# Point mutations in a minibinder against a bacterial DUF2288 protein

The target was a bacterial DUF2288 domain-containing protein.

Target sequence: MPEDREALLRKEYHSQTARINWHDLQTYYAHGNAISVGSDLNLVEVAVQLGLDNTDQFQQWIADGQIASVHDDQALVWYEVNQELWAVVAPPWLLVQQRT

Starting minibinder, 77 residues: SNLTLEEILSYLKLYARVFASVVPAKSKRLVEAIERYAREGTEESKEELEEAIEEMIELNESSARILRRYREEIEAH

Computed backbone of the complex, before any changes:
């Protein structure tokens, strides 16, 4: 059942969400696999919708500017301070979120 | 799997770093819940302890599933 799969994904991503320093994340950015998630979104929910292949929802978040590839200028800032980020691993993607 | 061995090892390493970050945090929460229940003995503190235990169970079960998947990927290469 789709609801059962969604609940399982949510439990798994919630239990595997971690704070990780940019030093350990930057290679995934260098390979083009890092997605920045805006602070107004729930990081786990974004990972769940990605796992459900909800293309319409993902395109809406992109259009609203709430999800994007990590930009070079942002990556430089994070490198300089070794920024700690919330991270969820959803291969081939790494989702990161800076909480302000 | 369409992933190369290098990619598989890279993601496995990242999962290992995630585990290293999450386990201490959830363990600390569990210890705090144990101490609170032992001190207070209330229904509320018991519920918090039960929740902390369940979170640790979910972490361990999820980690085991992820590790088994990566073990299979490595064996296939």
């Amino acid at each position: 059942m789709p609801e059962d799969r969604e609940a399982l994904l949510r439990k798994e991503y919630h239990s595997q969400t971690a704070r990780i320093n940019w030093h350990d994340l930057q290679t995934y950015y260098a390979h083009g696999n890092a997605i920045s998630v805006g602070s107004d979104l729930n990081l786990v929910e974004v990972a769940v919708q990605l796992g459900l292949d909800n293309t319409d929802q993902f395109q809406q978040w992109i259009a609203d500017g709430q999800i994007a590839s990590v930009h070079d200028d942002q990556a430089l800032v994070w490198y300089e301070v070794n920024q700690e980020l919330w991270a969820v691993v959803a291969p081939p993607w790494l989702l990161v979120q800076q909480r302000t | 799997s369409n992933l190369t061995l290098e990619e598989i090892l890279s993601y496995l390493k990242l999962y290992a770093r995630v585990f290293a970050s999450v386990v201490p945090a959830k363990s600390k929460r569990l210890v705090e819940a144990i101490e609170r229940y032992a001190r207070e003995g209330t229904e509320e503190s018991k519920e918090e302890l039960e929740e902390a235990i369940e979170e640790m169970i979910e972490l361990n079960e999820s980690s085991a599933r992820i590790l088994r998947r990566y073990r299979e990927e490595i064996e296939a290469h």

All structures and binding effects described here were computed, and none was measured.

Variant 1. S62G reduced predicted binding relative to the starting design, the first running best. Binder Ser62, on helix 2, had hydrogen-bonded to target Gln16. Glycine has no hydroxyl and tends to loosen a helix, and either could have contributed, although the model could not place the variant reliably.

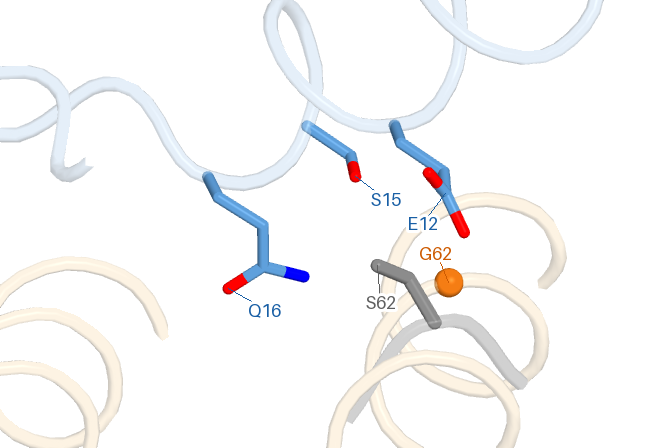
S62G near target Glu12, Ser15 and Gln16, with the old side chain gray, the new one orange and target residues blue. Only one of the repeated predictions is pictured each time, with dashes for its possible hydrogen bonds; the description keeps to bonds found in a majority of the models.

Variant 2. Y11R scored far below the running best. On binder helix 1, Tyr11 had rested against target Tyr28, Pro91 and Pro92 and hydrogen-bonded to the Pro92 backbone. No dependable arrangement emerged with arginine. Proline rings pair well with aromatic faces, so a flexible, charged chain was probably a poor partner for this target loop.

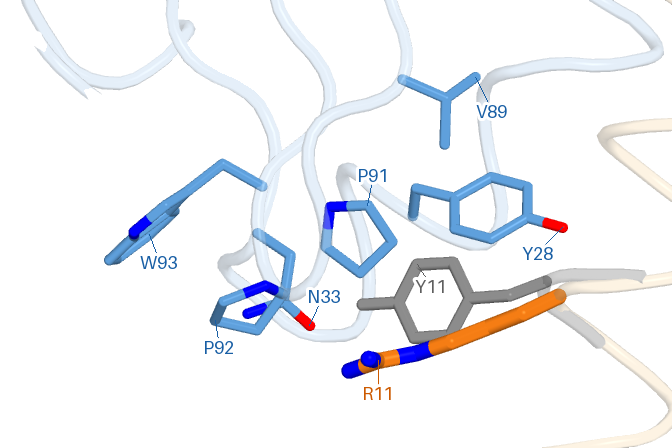
Y11R laid onto the earlier pose, with target Tyr28, Asn33, Val89, Pro91, Pro92 and Trp93.

Variant 3. R65P was predicted to destabilize the complex severely. It removed the salt bridge from binder Arg65 to target Glu12 and left the docking uncertain. Proline also lacks the amide hydrogen that a helix relies on, so distortion of helix 2 may have mattered as much as the lost charge.

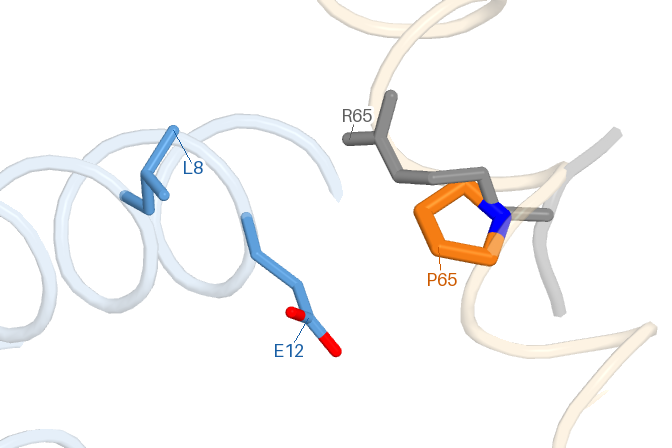
R65P with target Leu8 and Glu12.

Variant 4. I66V made the design much less likely to bind, by the model. Ile66, on binder helix 2, had lain against target Gln16. Valine is only one carbon smaller, which suggests that reach mattered here, but the variant's geometry was too uncertain to show a gap.

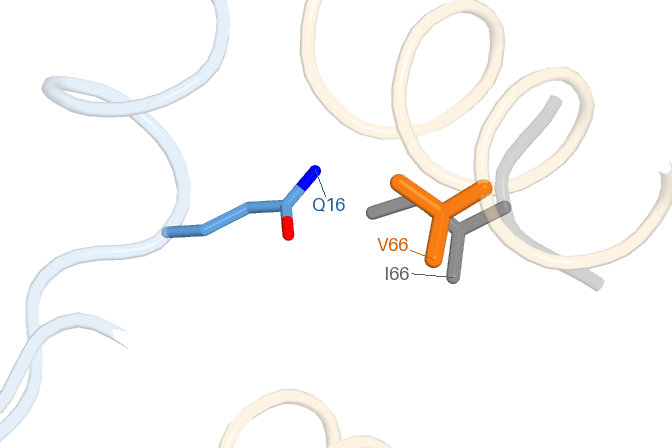
I66V beside target Gln16.

Variant 5. K13E was computed to be unfavorable. Lys13, on binder helix 1, had made no persistent contact with the target, and the variant could not be positioned with confidence. The contacts did not explain this result, though a longer-range effect of reversing the charge was possible.

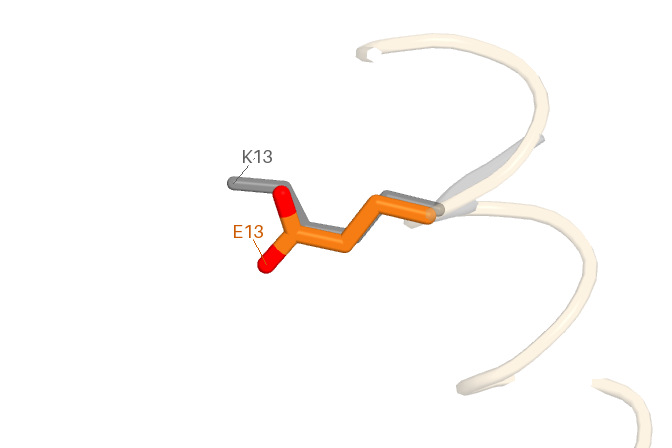
K13E laid onto the earlier pose, with no target residue near enough to draw.

Variant 6. S21L greatly improved predicted binding and became the running best. Ser21, on binder helix 1, had hydrogen-bonded to the backbone of target Arg19; leucine instead nestled against target Ile20 and Asp24. Covering nonpolar surface on the target strand plausibly outweighed the lost bond, but the whole binder also shifted. Its Val18 reached target Val89, its Lys26 hydrogen-bonded to the backbone of target Thr17, and its Arg29 approached the similarly charged target Arg19. Binder Ser10 and Tyr11 meanwhile let go of target Tyr28. The gain may therefore have reflected the new seating as well as the leucine's own contacts.

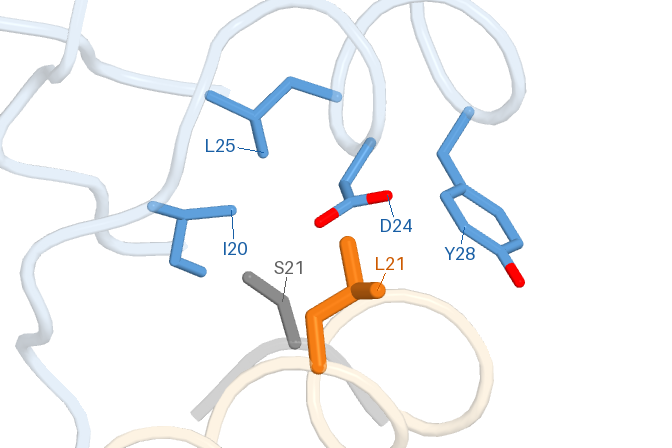
S21L with the old binder laid onto the new pose, showing target Ile20, Asp24, Leu25 and Tyr28.

Variant 7. L59S scored far below the new running best. In the shifted complex, Leu59 on binder helix 2 had leaned on target Gln16. Serine was probably too short and polar to cover that side chain, and the model settled on no reliable binding mode.

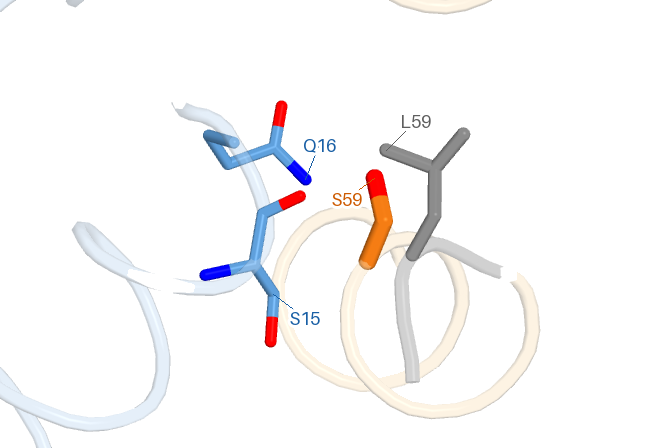
L59S laid onto the earlier pose, with target Ser15 and Gln16.

Variant 8. With L21N, predicted binding was sharply reduced. Binder Leu21 had fitted against target Ile20 and Asp24, whereas the asparagine variant had no well-defined placement. Asparagine is close to leucine in size but polar. Taken with the starting serine, this suggested that the site rewarded hydrophobic character more than bulk alone.

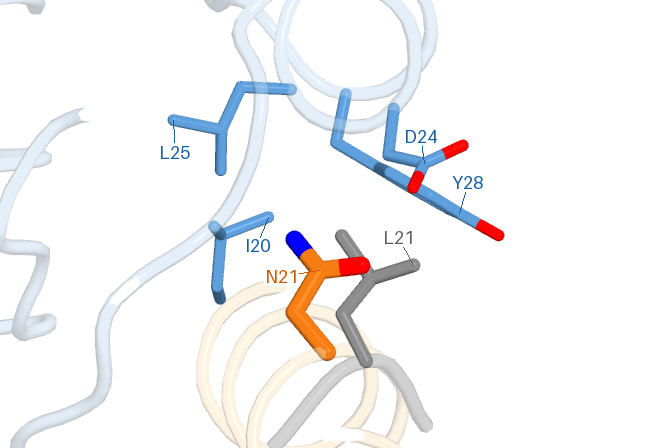
L21N laid onto the earlier pose, with target Ile20, Asp24, Leu25 and Tyr28.

Variant 9. Y15G was computed to be highly unfavorable. Binder Tyr15 had contacted target Val89 in the starting design and lay against target Gln16 in the running best. Glycine removed the entire ring and may also have weakened helix 1. Without a trustworthy structure of the variant complex, the cause remained open.

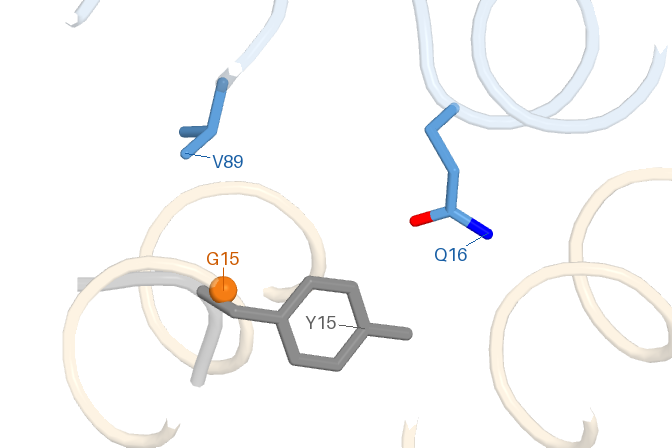
Y15G laid onto the earlier pose, with target Gln16 and Val89.

Variant 10. V18I left the design far less likely to bind, by the model. Val18, on binder helix 1, had sat against the target strand residues Val89 and Leu94. Isoleucine keeps the same branched, nonpolar chemistry, so its extra carbon may have overfilled a snug site, although the docking was too doubtful to establish a clash.

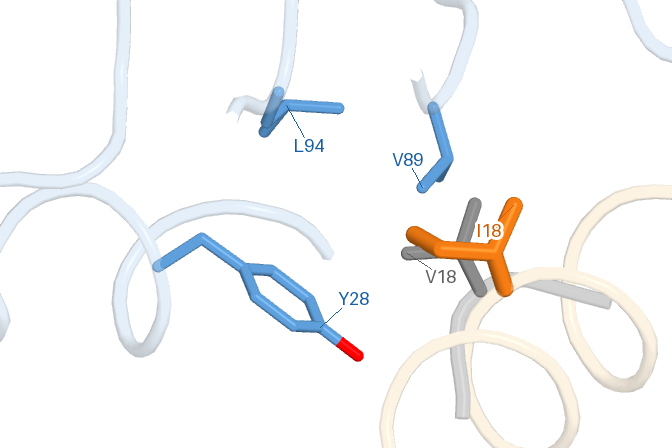
V18I among target Tyr28, Val89 and Leu94.

Variant 11. Y11S was predicted to destabilize the complex strongly. Binder Tyr11 had kept its hold on target Pro91 and Pro92 after the shift, but serine gave no convincing complex. A hydroxyl on a short side chain apparently could not stand in for the broad ring.

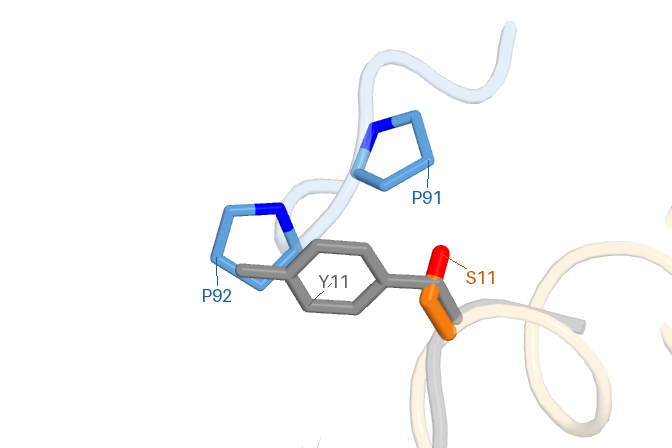
Y11S with target Pro91 and Pro92.

Variant 12. Y11I also scored far below the running best. Isoleucine offered nonpolar bulk where binder Tyr11 had met target Pro91 and Pro92, yet the binder's position again became uncertain. Hydrophobicity alone seemed insufficient, perhaps because a branched chain cannot lie flat against the prolines.

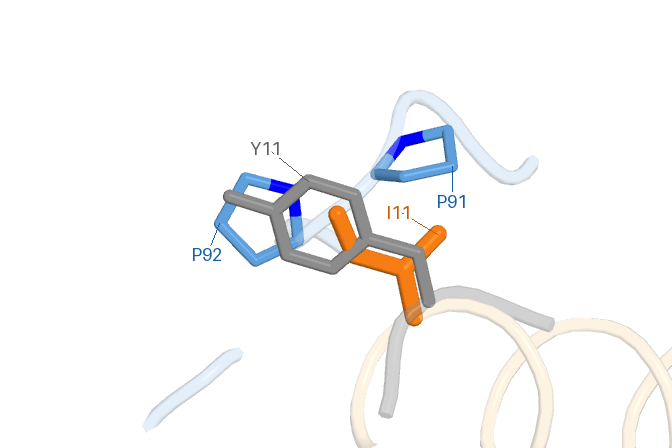
Y11I beside target Pro91 and Pro92.

Variant 13. R69H reduced predicted binding. Arg69, on binder helix 2, had formed a salt bridge with target Glu12, while the shorter, mostly neutral histidine made no lasting contact. Binder Tyr15 gained packing against target Val89, and binder Arg29 was no longer close to target Arg19, but these changes apparently did not make up for the lost ion pair.

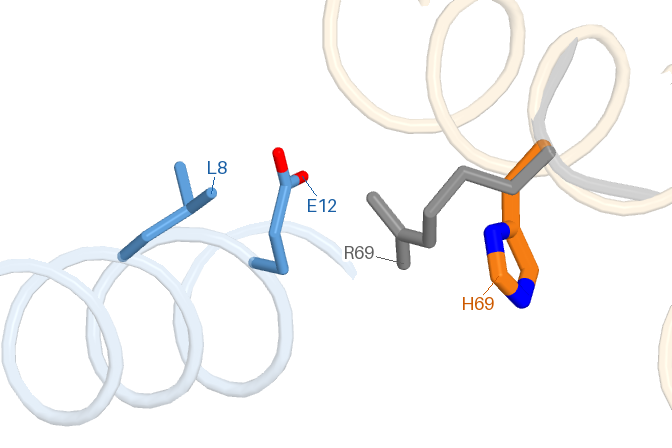
R69H with target Leu8 and Glu12.

Variant 14. R17E improved predicted binding and was carried forward, making S21L+R17E the running best. Arg17, on binder helix 1, had rested against target Tyr28, and glutamate hydrogen-bonded to that residue instead. A carboxylate is a good acceptor for a tyrosine hydroxyl, which may explain the gain. The arginine's original salt bridge to target Asp24 was already absent, so the charge reversal did not cost that interaction.

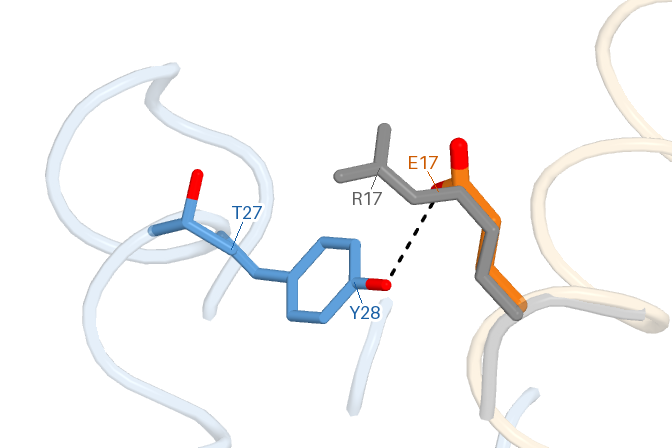
R17E with target Thr27 and Tyr28.

Variant 15. Y11M was computed to be strongly unfavorable. Binder Tyr11 had spanned target Pro91 and Pro92, whereas methionine held on to Pro91 alone. With arginine, serine and isoleucine faring badly too, the simplest reading was that this loop preferred a broad aromatic surface, though no other aromatic residue was tried.

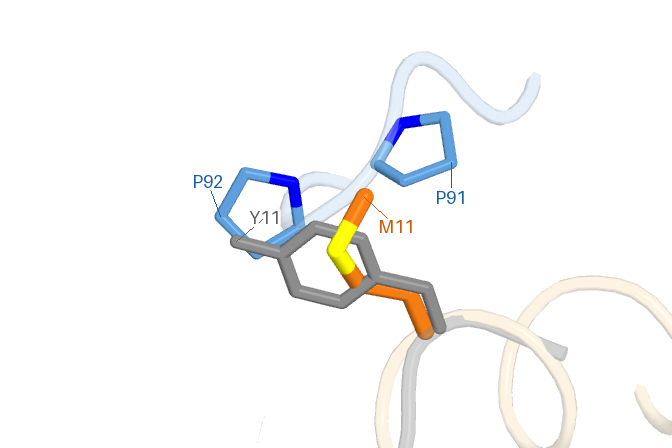
Y11M next to target Pro91 and Pro92.

Variant 16. S63Y scored below the running best. Ser63, on binder helix 2, had hydrogen-bonded to target Gln16, and tyrosine found no stable partner. Target Gln16 also lost its contacts with binder Tyr15 and its hydrogen bond to the backbone of binder Leu59. Binder Phe19 now pressed against that glutamine, and binder Tyr15 met target Val89 and Pro91. The large ring probably disturbed a polar network worth more than the added packing.

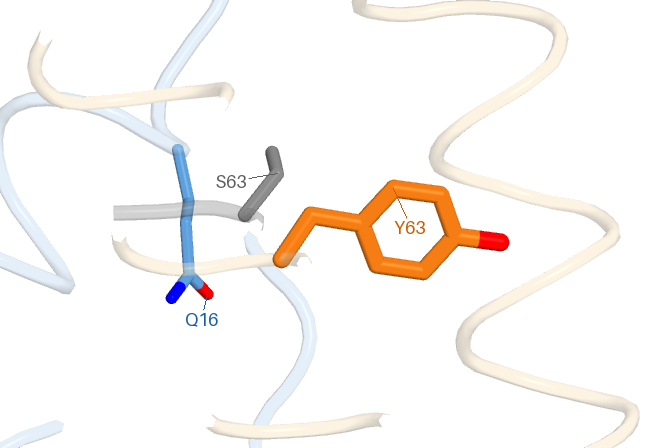
S63Y beside target Gln16.

Variant 17. F19H was predicted to stabilize the complex and joined the running best. At this position on binder helix 1, both phenylalanine and histidine only grazed target Gln16, and binder Tyr15 actually lost its hydrogen bond and packing with that glutamine. The contacts did not account for the improvement.

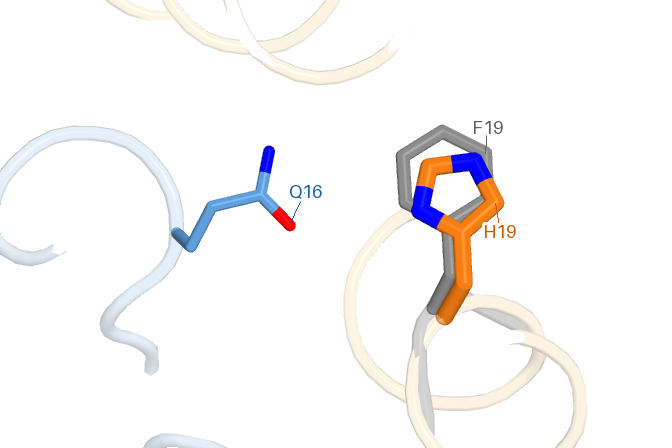
F19H near target Gln16.

Variant 18. I66N greatly reduced predicted binding. Binder Ile66 had lain across target Glu12 and Gln16, which asparagine merely brushed. Binder Arg69 lost its salt bridge to target Glu12, binder Ser62 exchanged packing against that glutamate for a hydrogen bond, and binder Tyr15 regained its contacts with target Gln16. Together with I66V, this suggested that the position needed enough nonpolar bulk to cover the carbon stems of these polar target side chains.

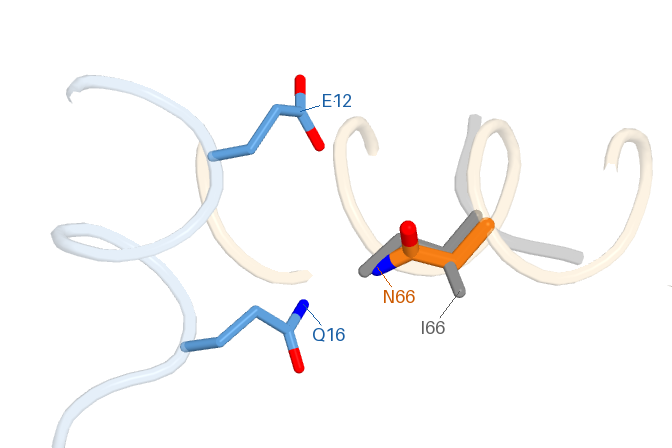
I66N with target Glu12 and Gln16.

The best design overall was S21L+R17E+F19H, which scored far above the start and had a confidently predicted interface.

Final sequence: SNLTLEEILSYLKLYAEVHALVVPAKSKRLVEAIERYAREGTEESKEELEEAIEEMIELNESSARILRRYREEIEAH

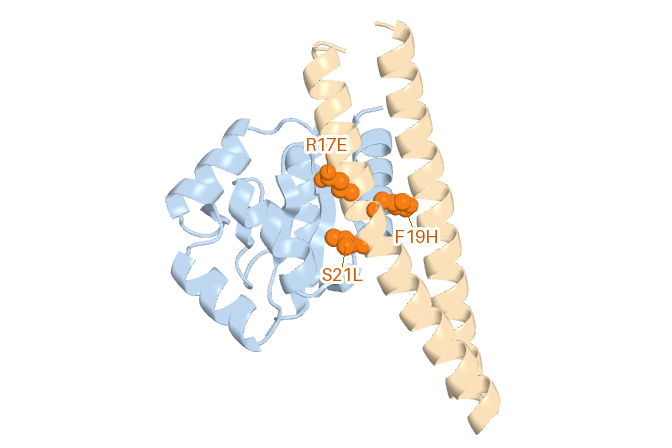
The whole final complex, with the target pale blue, the binder pale orange and the side chains of S21L+R17E+F19H as orange spheres.

On binder helix 1, the predictions favored a closely fitted, largely nonpolar face. That meant tyrosine at position 11 for target Pro91 and Pro92, a compact valine at 18 for target Tyr28, Val89 and Leu94, and leucine at 21 for target Ile20 and Asp24. A hydrogen-bonding glutamate at binder position 17 suited target Tyr28. Tyrosine was preferred to glycine at binder position 15, and histidine to phenylalanine at 19, for reasons the final contacts left unclear. Binder Leu14, Val22 and Lys26 also contacted the target but were never varied.

On binder helix 2, the predictions favored surrounding target Glu12 and Gln16, with nonpolar cover from binder Leu59 and Ile66, small hydrogen-bonding serines at 62 and 63, and a long, positive arginine at 69. They disfavored glycine or proline in the interface helices, smaller or polar replacements at the packing positions, extra bulk at binder positions 18 and 63, and a charge reversal at 13.